# Substitutions in a nanobody directed at a Conidiobolus coronatus C2 domain-containing protein

The starting design was a nanobody modelled against the strands and adjoining loops of a C2 domain-containing protein from *Conidiobolus coronatus*. All structures and binding changes described here were computed, not measured.

Target sequence: MTKILVDVIAARNLKGEDGLLGKNDPYLQLKVGNMLTGQKHKTKTHKNVGSQVDFGESFEFDVHENDDLKVRLYDDDTIMDDKIGEAKIPLRGLFEHGQLQSWFPLGEGSKCNGEVLLNIHT

Starting nanobody: QVQLVESGGGLVQAGGSLRLSCAASGSISSFDWVGWYRQAPGKQREVVATSIRSRTPYYADSVKGRFTISRDNDKNTVDLQMNNLKPEDTADYYCRARKRRYGSDSDDYWGQGTQVTVSS

Predicted complex (target, then binder):
Amino acid sequence: MTKILVDVIAARNLKGEDGLLGKNDPYLQLKVGNMLTGQKHKTKTHKNVGSQVDFGESFEFDVHENDDLKVRLYDDDTIMDDKIGEAKIPLRGLFEHGQLQSWFPLGEGSKCNGEVLLNIHT
Amino acid sequence: QVQLVESGGGLVQAGGSLRLSCAASGSISSFDWVGWYRQAPGKQREVVATSIRSRTPYYADSVKGRFTISRDNDKNTVDLQMNNLKPEDTADYYCRARKRRYGSDSDDYWGQGTQVTVSS
């Protein structure tokens, strides 16, 4: 297992949960591993965010080269959190280059509900 | 508590250069995350550049090749060298420094901002 750091920098182009007003209370959930060794972190919730948010949080994971980083952006609701979007990020490229830094789309095609900027490194 | 104070803003003609400096009132050696952000009138604040644990810095696409972030732990400063400035770079520029803490609140400090105006 290798220790990696995931820096959650920002999100952009977020669609609103109300559909009409464009305000969200987003947080990002990050997961690596299987049922036995699963690791999970989440960012703080950011209140009353329009289409962009600055996170500025870092999380540590112990991973294998063939693991995926799974991220989900949620809108924090008092009753039930709604998923805004998700991405699955293969970590193999990280082990080749030492760093992955990109805007990752939260969804595919017409169902992309925004992007998250991550910096991932060993 | 650490205070961050930006300087170096002002009025400059398009194509010109400015160097923004962010001075900290205390040591920034324990801060993993430093960065510059900007907010143009009527827009949300956006990330311009970040330097995290001396890894390859992030730059917004609109500033790549023109802006350079640098950090000096001995001087407790974070600088942004801005070259080939364009009118669309006009904004208030803010310095940020953040400690990282797993599973707890982290110290997240912002400066008051310095204004950059780029005239054509």

Residues are numbered sequentially along each chain, not by an antibody scheme. In the binder's CDR1, W33 lay across target D7, I9, G56 and E57. CDR2 reached from target L5, D7 and I9 to target Q99, Q101, W103, L117, H121 and T122, while CDR3 met target F55, G56 and F59. In the binder's framework, Q44 hydrogen-bonded to target S51 and Q52, and Y37 and R45 engaged target D54.

Each variant was built on the best design so far, the incumbent, and compared with it. All substitutions were in the binder.

## W33→H + P57→T

W33 in CDR1 rested on target D7, I9, G56 and E57, whereas P57 in CDR2 only grazed target Q101. In this variant, the predicted bond with the target was weaker than in the incumbent, which was kept.

No reliable pose emerged. Histidine may have covered too little of the surface spanned by tryptophan, but losing the rigid proline could also have contributed.

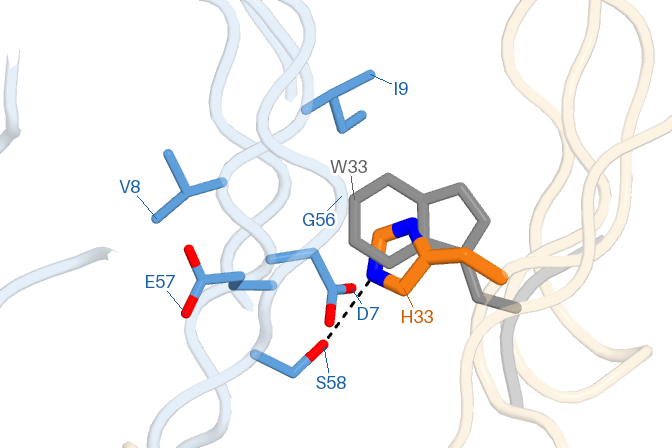
W33→H near target D7, I9, G56 and E57, with the old side chain in gray, the new one in orange and target residues in blue. Each close-up shows one of several predicted models, with close polar atoms joined by dashes; the description keeps to bonds found in a majority of the models.

## R100→K

R100 in CDR3 had no persistent contact with the target. Per the model, R100→K probably enhanced recognition, and the variant became the incumbent.

Lysine found no lasting partner either. Elsewhere, binder R98 gained a hydrogen bond to target S58, and binder Y102 lost its packing against target F59. Since the charge was conserved, any benefit may have come indirectly, through a small adjustment of the loop.

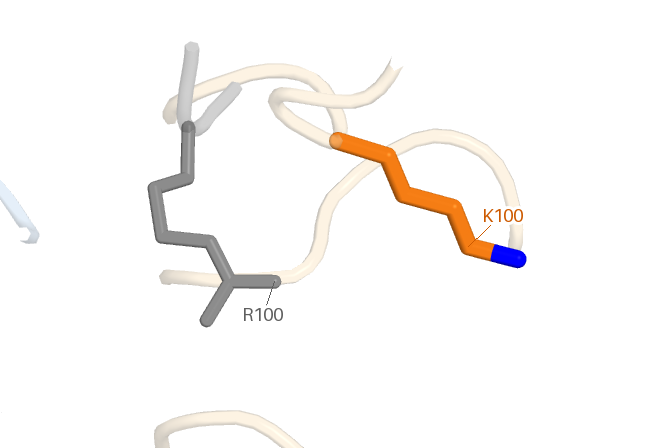
R100→K, with the old binder laid onto the new pose and no target residue close enough to draw.

## R101→T + S106→Y

Within CDR3, R101 leaned on target S58, while S106 had no steady partner. Introducing R101→T + S106→Y gave an improvement in predicted binding, and both were carried forward.

T101 made no consistent contact in this model, and Y106 only brushed target S58. These contacts did not explain the gain, and neither substitution could be credited alone.

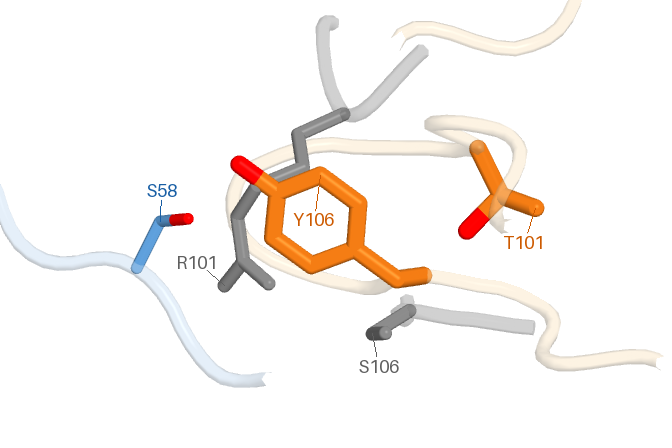
R101→T + S106→Y near target S58, with the old binder laid onto the new pose.

## D32→S

D32, beside W33 in CDR1, made no sustained contact with the target. D32→S greatly weakened predicted binding and was discarded.

The variant could not be placed with confidence. Aspartate may have supported the shape of the binder's loops or balanced their many positive charges, although the interface contacts offered no explanation.

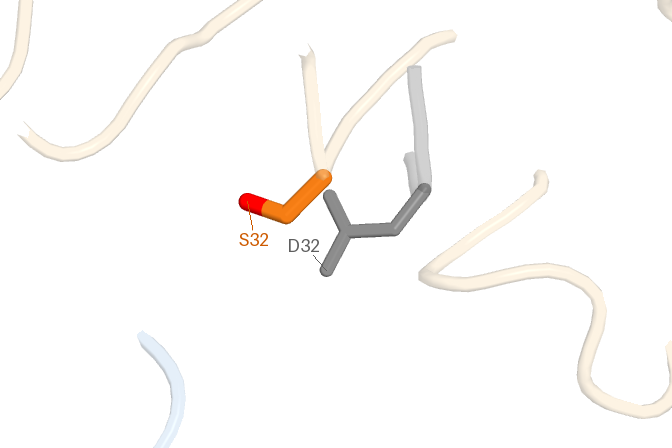
D32→S, with no target residue near enough to be shown.

## R53→Y + T56→D

In CDR2, R53 formed a salt bridge with target D7, packed against target L5 and H121, and hydrogen-bonded to that histidine. Binder T56 hydrogen-bonded to target Q99 through both backbone and side chain. In this variant, the modelled association was far weaker than in the incumbent, which stood.

No dependable pose was obtained. Removing the positive partner of target D7 while adding a carboxylate plausibly suited this acidic region poorly, but the two effects were not separated.

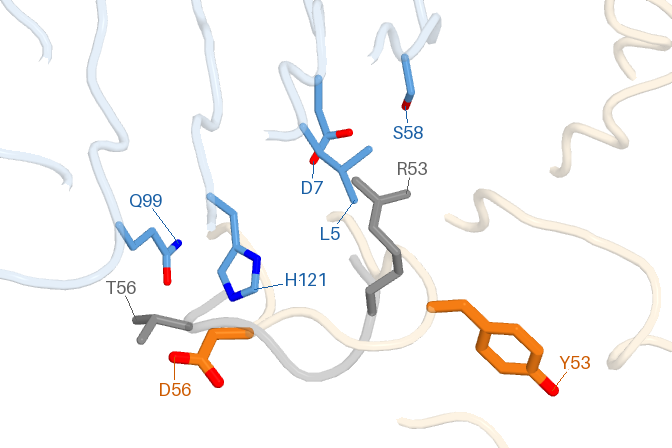
R53→Y + T56→D with target L5, D7, Q99 and H121.

## Y58→W

Y58 in CDR2 nestled against target Q101, W103 and L117 and hydrogen-bonded to target W103. Per the model, Y58→W probably impaired recognition severely, so tyrosine stayed.

Tryptophan still met target Q101 and L117 but lost target W103. Binder Q44 and R53 also lost hydrogen bonds, although binder R45 and R98 gained contacts. The site appeared to suit the size and hydroxyl of tyrosine, which a larger ring could not reproduce.

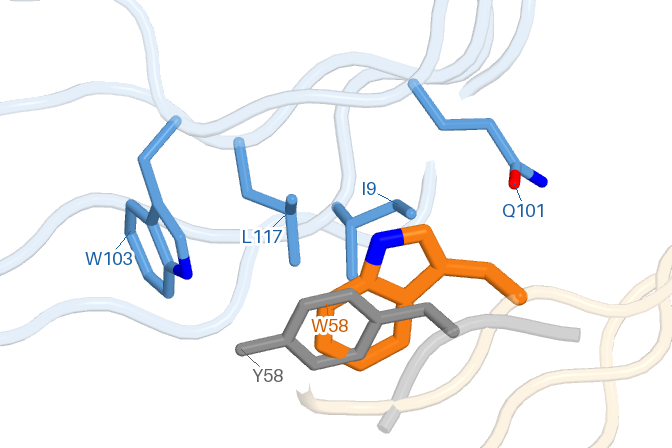
Y58→W among target I9, Q101, W103 and L117.

## P57→V + Y58→K

In the incumbent, the backbone of P57 hydrogen-bonded to target Q101, and binder Y58 lay against target Q101, W103 and L117. Introducing P57→V + Y58→K brought a steep decline in computed binding, and neither was retained.

The binding geometry was uncertain. A flexible, charged lysine was probably a poor replacement for a ring beside tryptophan and leucine, though valine may also have loosened CDR2.

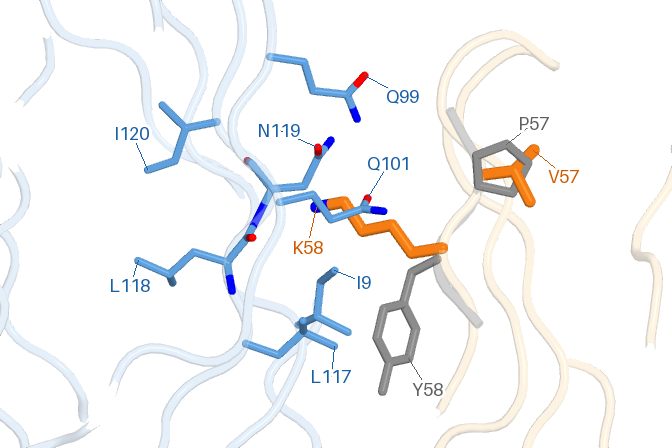
P57→V + Y58→K, laid onto the earlier design's pose, near target I9, Q99, Q101 and L117.

## R55→F

R55 in CDR2 lay against target H121 and hydrogen-bonded to it and to the backbone of target T122. R55→F weakened predicted binding and was not adopted.

Phenylalanine packed against target Q99 and H121, but its ring could not supply those hydrogen bonds. The backbone bonds from binder T56 and P57 to target Q99 and Q101 also disappeared, suggesting that the ring unsettled CDR2. New contacts elsewhere, including a salt bridge from binder D61 to target R12, evidently did not compensate.

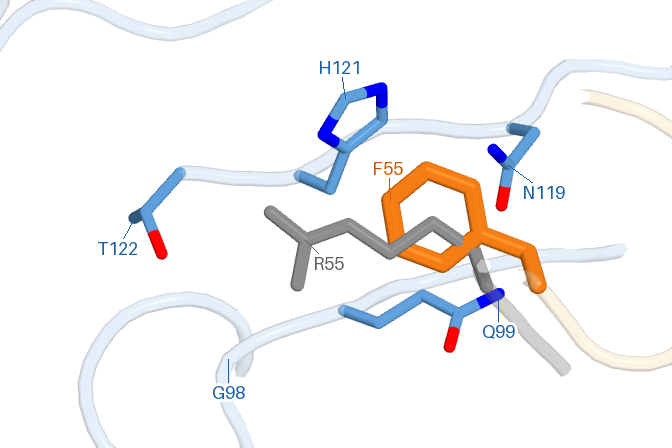
R55→F beside target Q99, N119, H121 and T122.

## R55→S + R98→L

R55 engaged target H121 and T122, while R98 in CDR3 hydrogen-bonded to target S58 and the backbone of target G56. In this variant, the computed interaction was much weaker than in the incumbent, which remained in place.

S55 only skimmed target Q99 and N119, and binder P57 lost its bond to target Q101. Binder L98 and Y106 settled against target G56 and E57, respectively. Serine was probably too short to reach arginine's partners, but a cost from leucine could not be excluded.

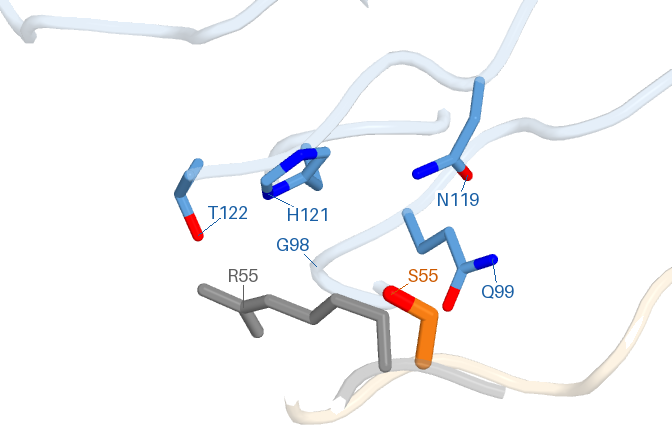
R55→S near target Q99, N119, H121 and T122.

## R98→I + Y106→S

R98 hydrogen-bonded to target G56 and S58, and Y106, here returned to its original serine, lightly touched target S58. Per the model, R98→I + Y106→S probably enhanced recognition, and this variant became the incumbent.

I98 packed against target G56, S106 had no stable contact, and binder R96 gained a hydrogen bond to the backbone of target F55. Glycine leaves the target's backbone exposed, which may suit a compact nonpolar neighbor. The contribution of isoleucine was not isolated, however.

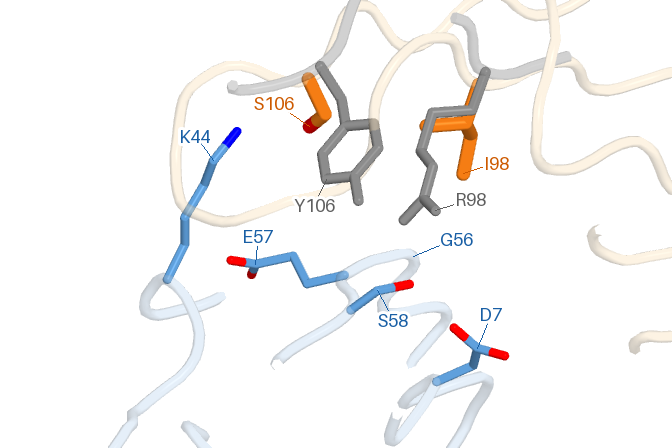
R98→I + Y106→S with target D7, K44, G56, E57 and S58.

## R55→Y

R55 still held target H121 and the backbone of target T122. Introducing R55→Y produced a decline in predicted binding, so arginine was kept.

Tyrosine reproduced arginine's packing and hydrogen bonds, yet binder P57 lost its backbone bond to target Q101. As with phenylalanine, the ring may have displaced the neighboring backbone, or the missing positive charge may have mattered.

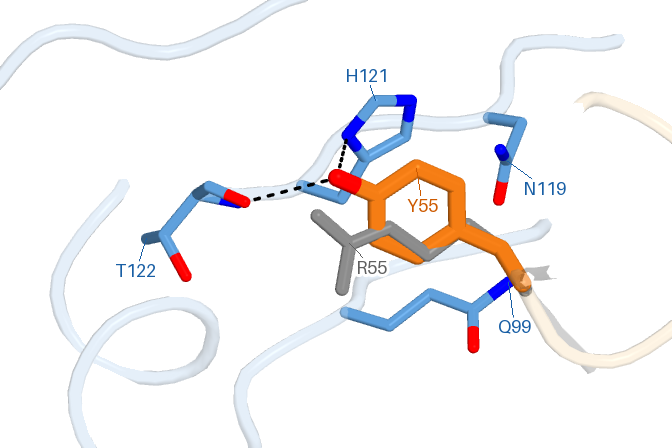
R55→Y beside target Q99, N119, H121 and T122.

## I52→T + K100→R

I52 in CDR2 sat on target D7 and I9, whereas K100 in CDR3 had no regular partner. I52→T + K100→R weakened modelled binding, and the pair was dropped.

T52 hydrogen-bonded to target D7 but left target I9, and binder R100 scarcely reached target E57. The pose shifted: binder V47 and Y58 moved onto target I9, while binder R53 lost its salt bridge and Q44 and R55 lost hydrogen bonds. Isoleucine's nonpolar bulk may have kept CDR2 in register, although it was not changed alone.

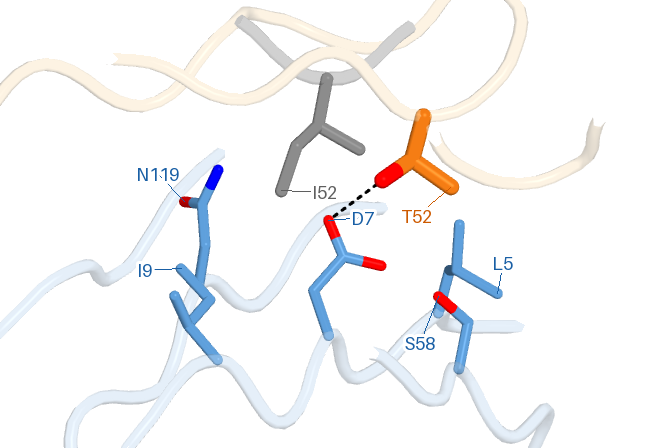
I52→T near target L5, D7 and I9.

## G103→S

G103 in CDR3 made only glancing contact with target E57. In the G103→S variant, the predicted bond was about as strong as in the incumbent, which was retained.

Serine formed no steady contact, suggesting that this peripheral position had room for a small side chain but no partner for it.

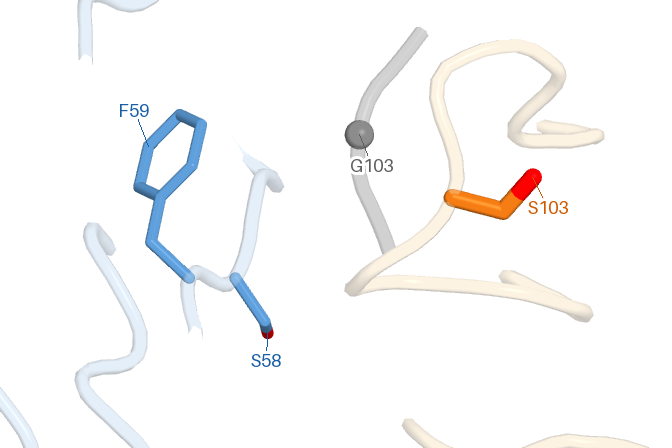
G103→S near target S58 and F59.

## R55→K + K100→R

R55 hydrogen-bonded to target H121 and T122, and binder K100 lacked a consistent contact. Per the model, R55→K + K100→R probably left recognition intact, and the incumbent was unchanged.

K55 kept the packing against target H121 without the hydrogen bonds, while binder R100 remained unengaged. A long, flexible, positive side chain at position 55 may have mattered more than those particular bonds.

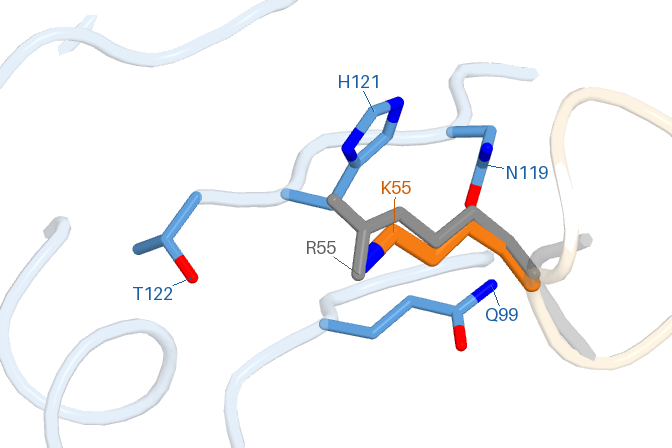
R55→K in the double variant, with target Q99, N119, H121 and T122.

## R55→K

Here R55, the partner of target H121 and T122, was replaced alone. Introducing R55→K caused no appreciable shift in predicted binding, and arginine stayed.

Lysine again lay against target H121, and binder W33 lost its contact with target E57 at no evident cost. Lysine was thus tolerated without arginine's hydrogen bonds, whereas tyrosine had kept them and fared worse, pointing to charge or flexibility as the useful property.

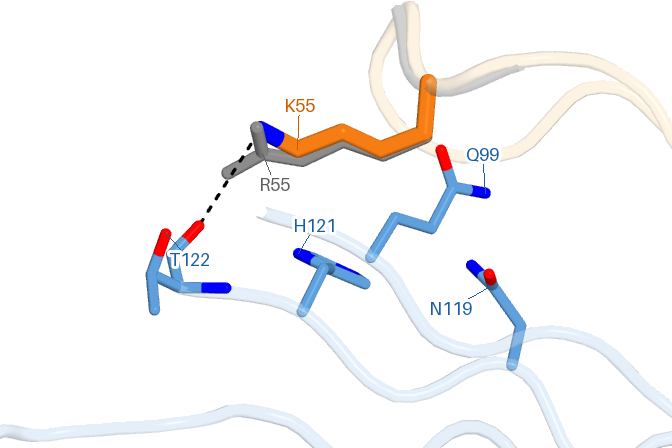
R55→K alone, with target Q99, N119, H121 and T122.

## K100→R + G103→S

In CDR3, K100 had no lasting contact and G103 just reached target E57. K100→R + G103→S left computed binding essentially unchanged and was not carried forward.

Neither new residue engaged the target steadily. The earlier advantage of lysine at position 100 was not apparent here, so it may have depended on the surrounding CDR3 sequence.

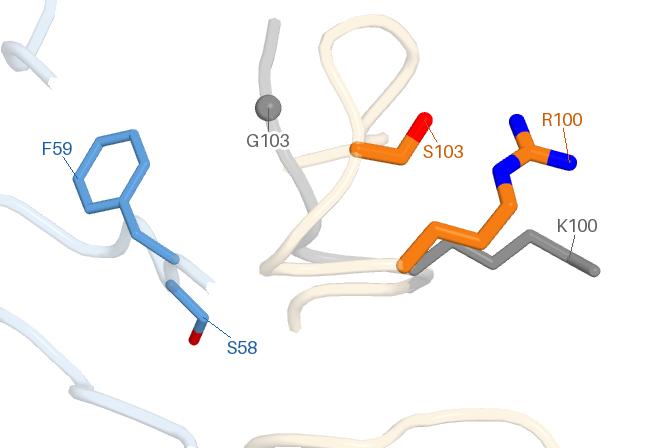
K100→R + G103→S with target S58 and F59.

## R55→G + P57→G

R55 contacted target H121 and T122, and the backbone of binder P57 bonded to target Q101. In this variant, the predicted association was far weaker than in the incumbent, which was kept.

G55 hardly met target H121, and binder G57 bonded to target Q99 instead. The pose moved, separating binder I52 from target I9 and breaking the salt bridge between binder R53 and target D7. Two glycines probably removed both side-chain reach and backbone rigidity from CDR2.

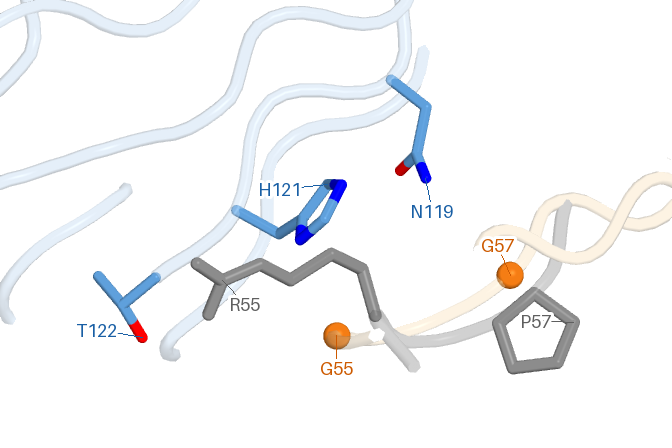
R55→G + P57→G near target N119, H121 and T122, with the old binder laid onto the new pose.

## P57→Q + Y58→D

P57 made its backbone bond to target Q101, while binder Y58 covered target Q101, W103 and L117. Per the model, P57→Q + Y58→D probably impaired recognition greatly, and the variant was set aside.

No trustworthy pose resulted. A short carboxylate would be costly to bury on this partly nonpolar patch, although the loss of proline may have shared responsibility.

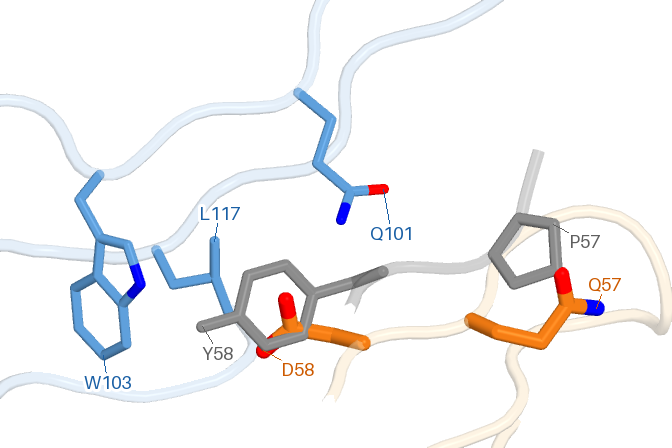
P57→Q + Y58→D beside target Q101, W103 and L117.

## The final design: R98→I + R100→K + R101→T

The best design came from the R98→I + Y106→S variant. It differed from the start at three CDR3 positions and was predicted to bind far better.

Final nanobody: QVQLVESGGGLVQAGGSLRLSCAASGSISSFDWVGWYRQAPGKQREVVATSIRSRTPYYADSVKGRFTISRDNDKNTVDLQMNNLKPEDTADYYCRAIKKTYGSDSDDYWGQGTQVTVSS

Its interface was modelled with confidence. Binder I98 rested on target G56, and binder Y102 on target S58. Binder T101, unengaged when first introduced, now hydrogen-bonded to target S58, including a backbone-to-backbone bond.

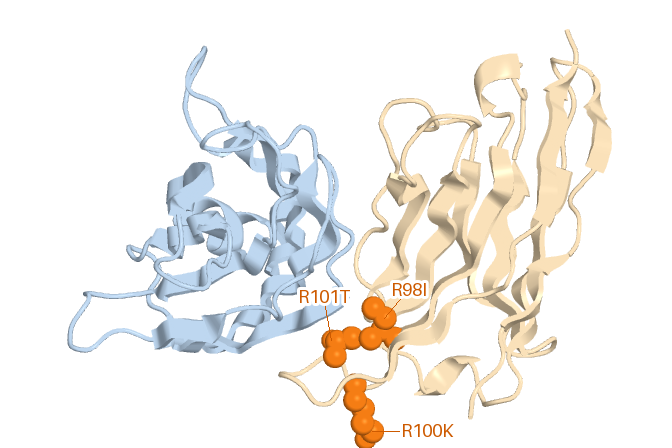
The whole final complex, with the target in pale blue, the binder in pale orange and side chains that differ from the start as orange spheres.

## What this target wants from a binder

The predictions favored preserving CDR2: nonpolar I52 over target D7 and I9, positive R53 paired with target D7, arginine or lysine at 55 against target H121, and tyrosine at 58 against target Q101, W103 and L117. Binder T56 and P57 tied the loop to target Q99 and Q101. Of these binder positions, only 55 and 58 were varied alone.

The favored designs also kept D32 and the broad ring of W33 in CDR1. Framework Y37, Q44 and R45, along with CDR3 R96, held the target loop from S51 to F55 but were never varied. The predicted gains came in CDR3, where the best combination placed a compact nonpolar residue at 98, lysine at 100 and a small polar residue at 101.

The predictions argued against aromatic residues at 55, tryptophan at 58 and serine at 32. They also disfavored paired changes that sharply shortened residue 55, put a charge at 58, or replaced W33, I52, R53 or P57.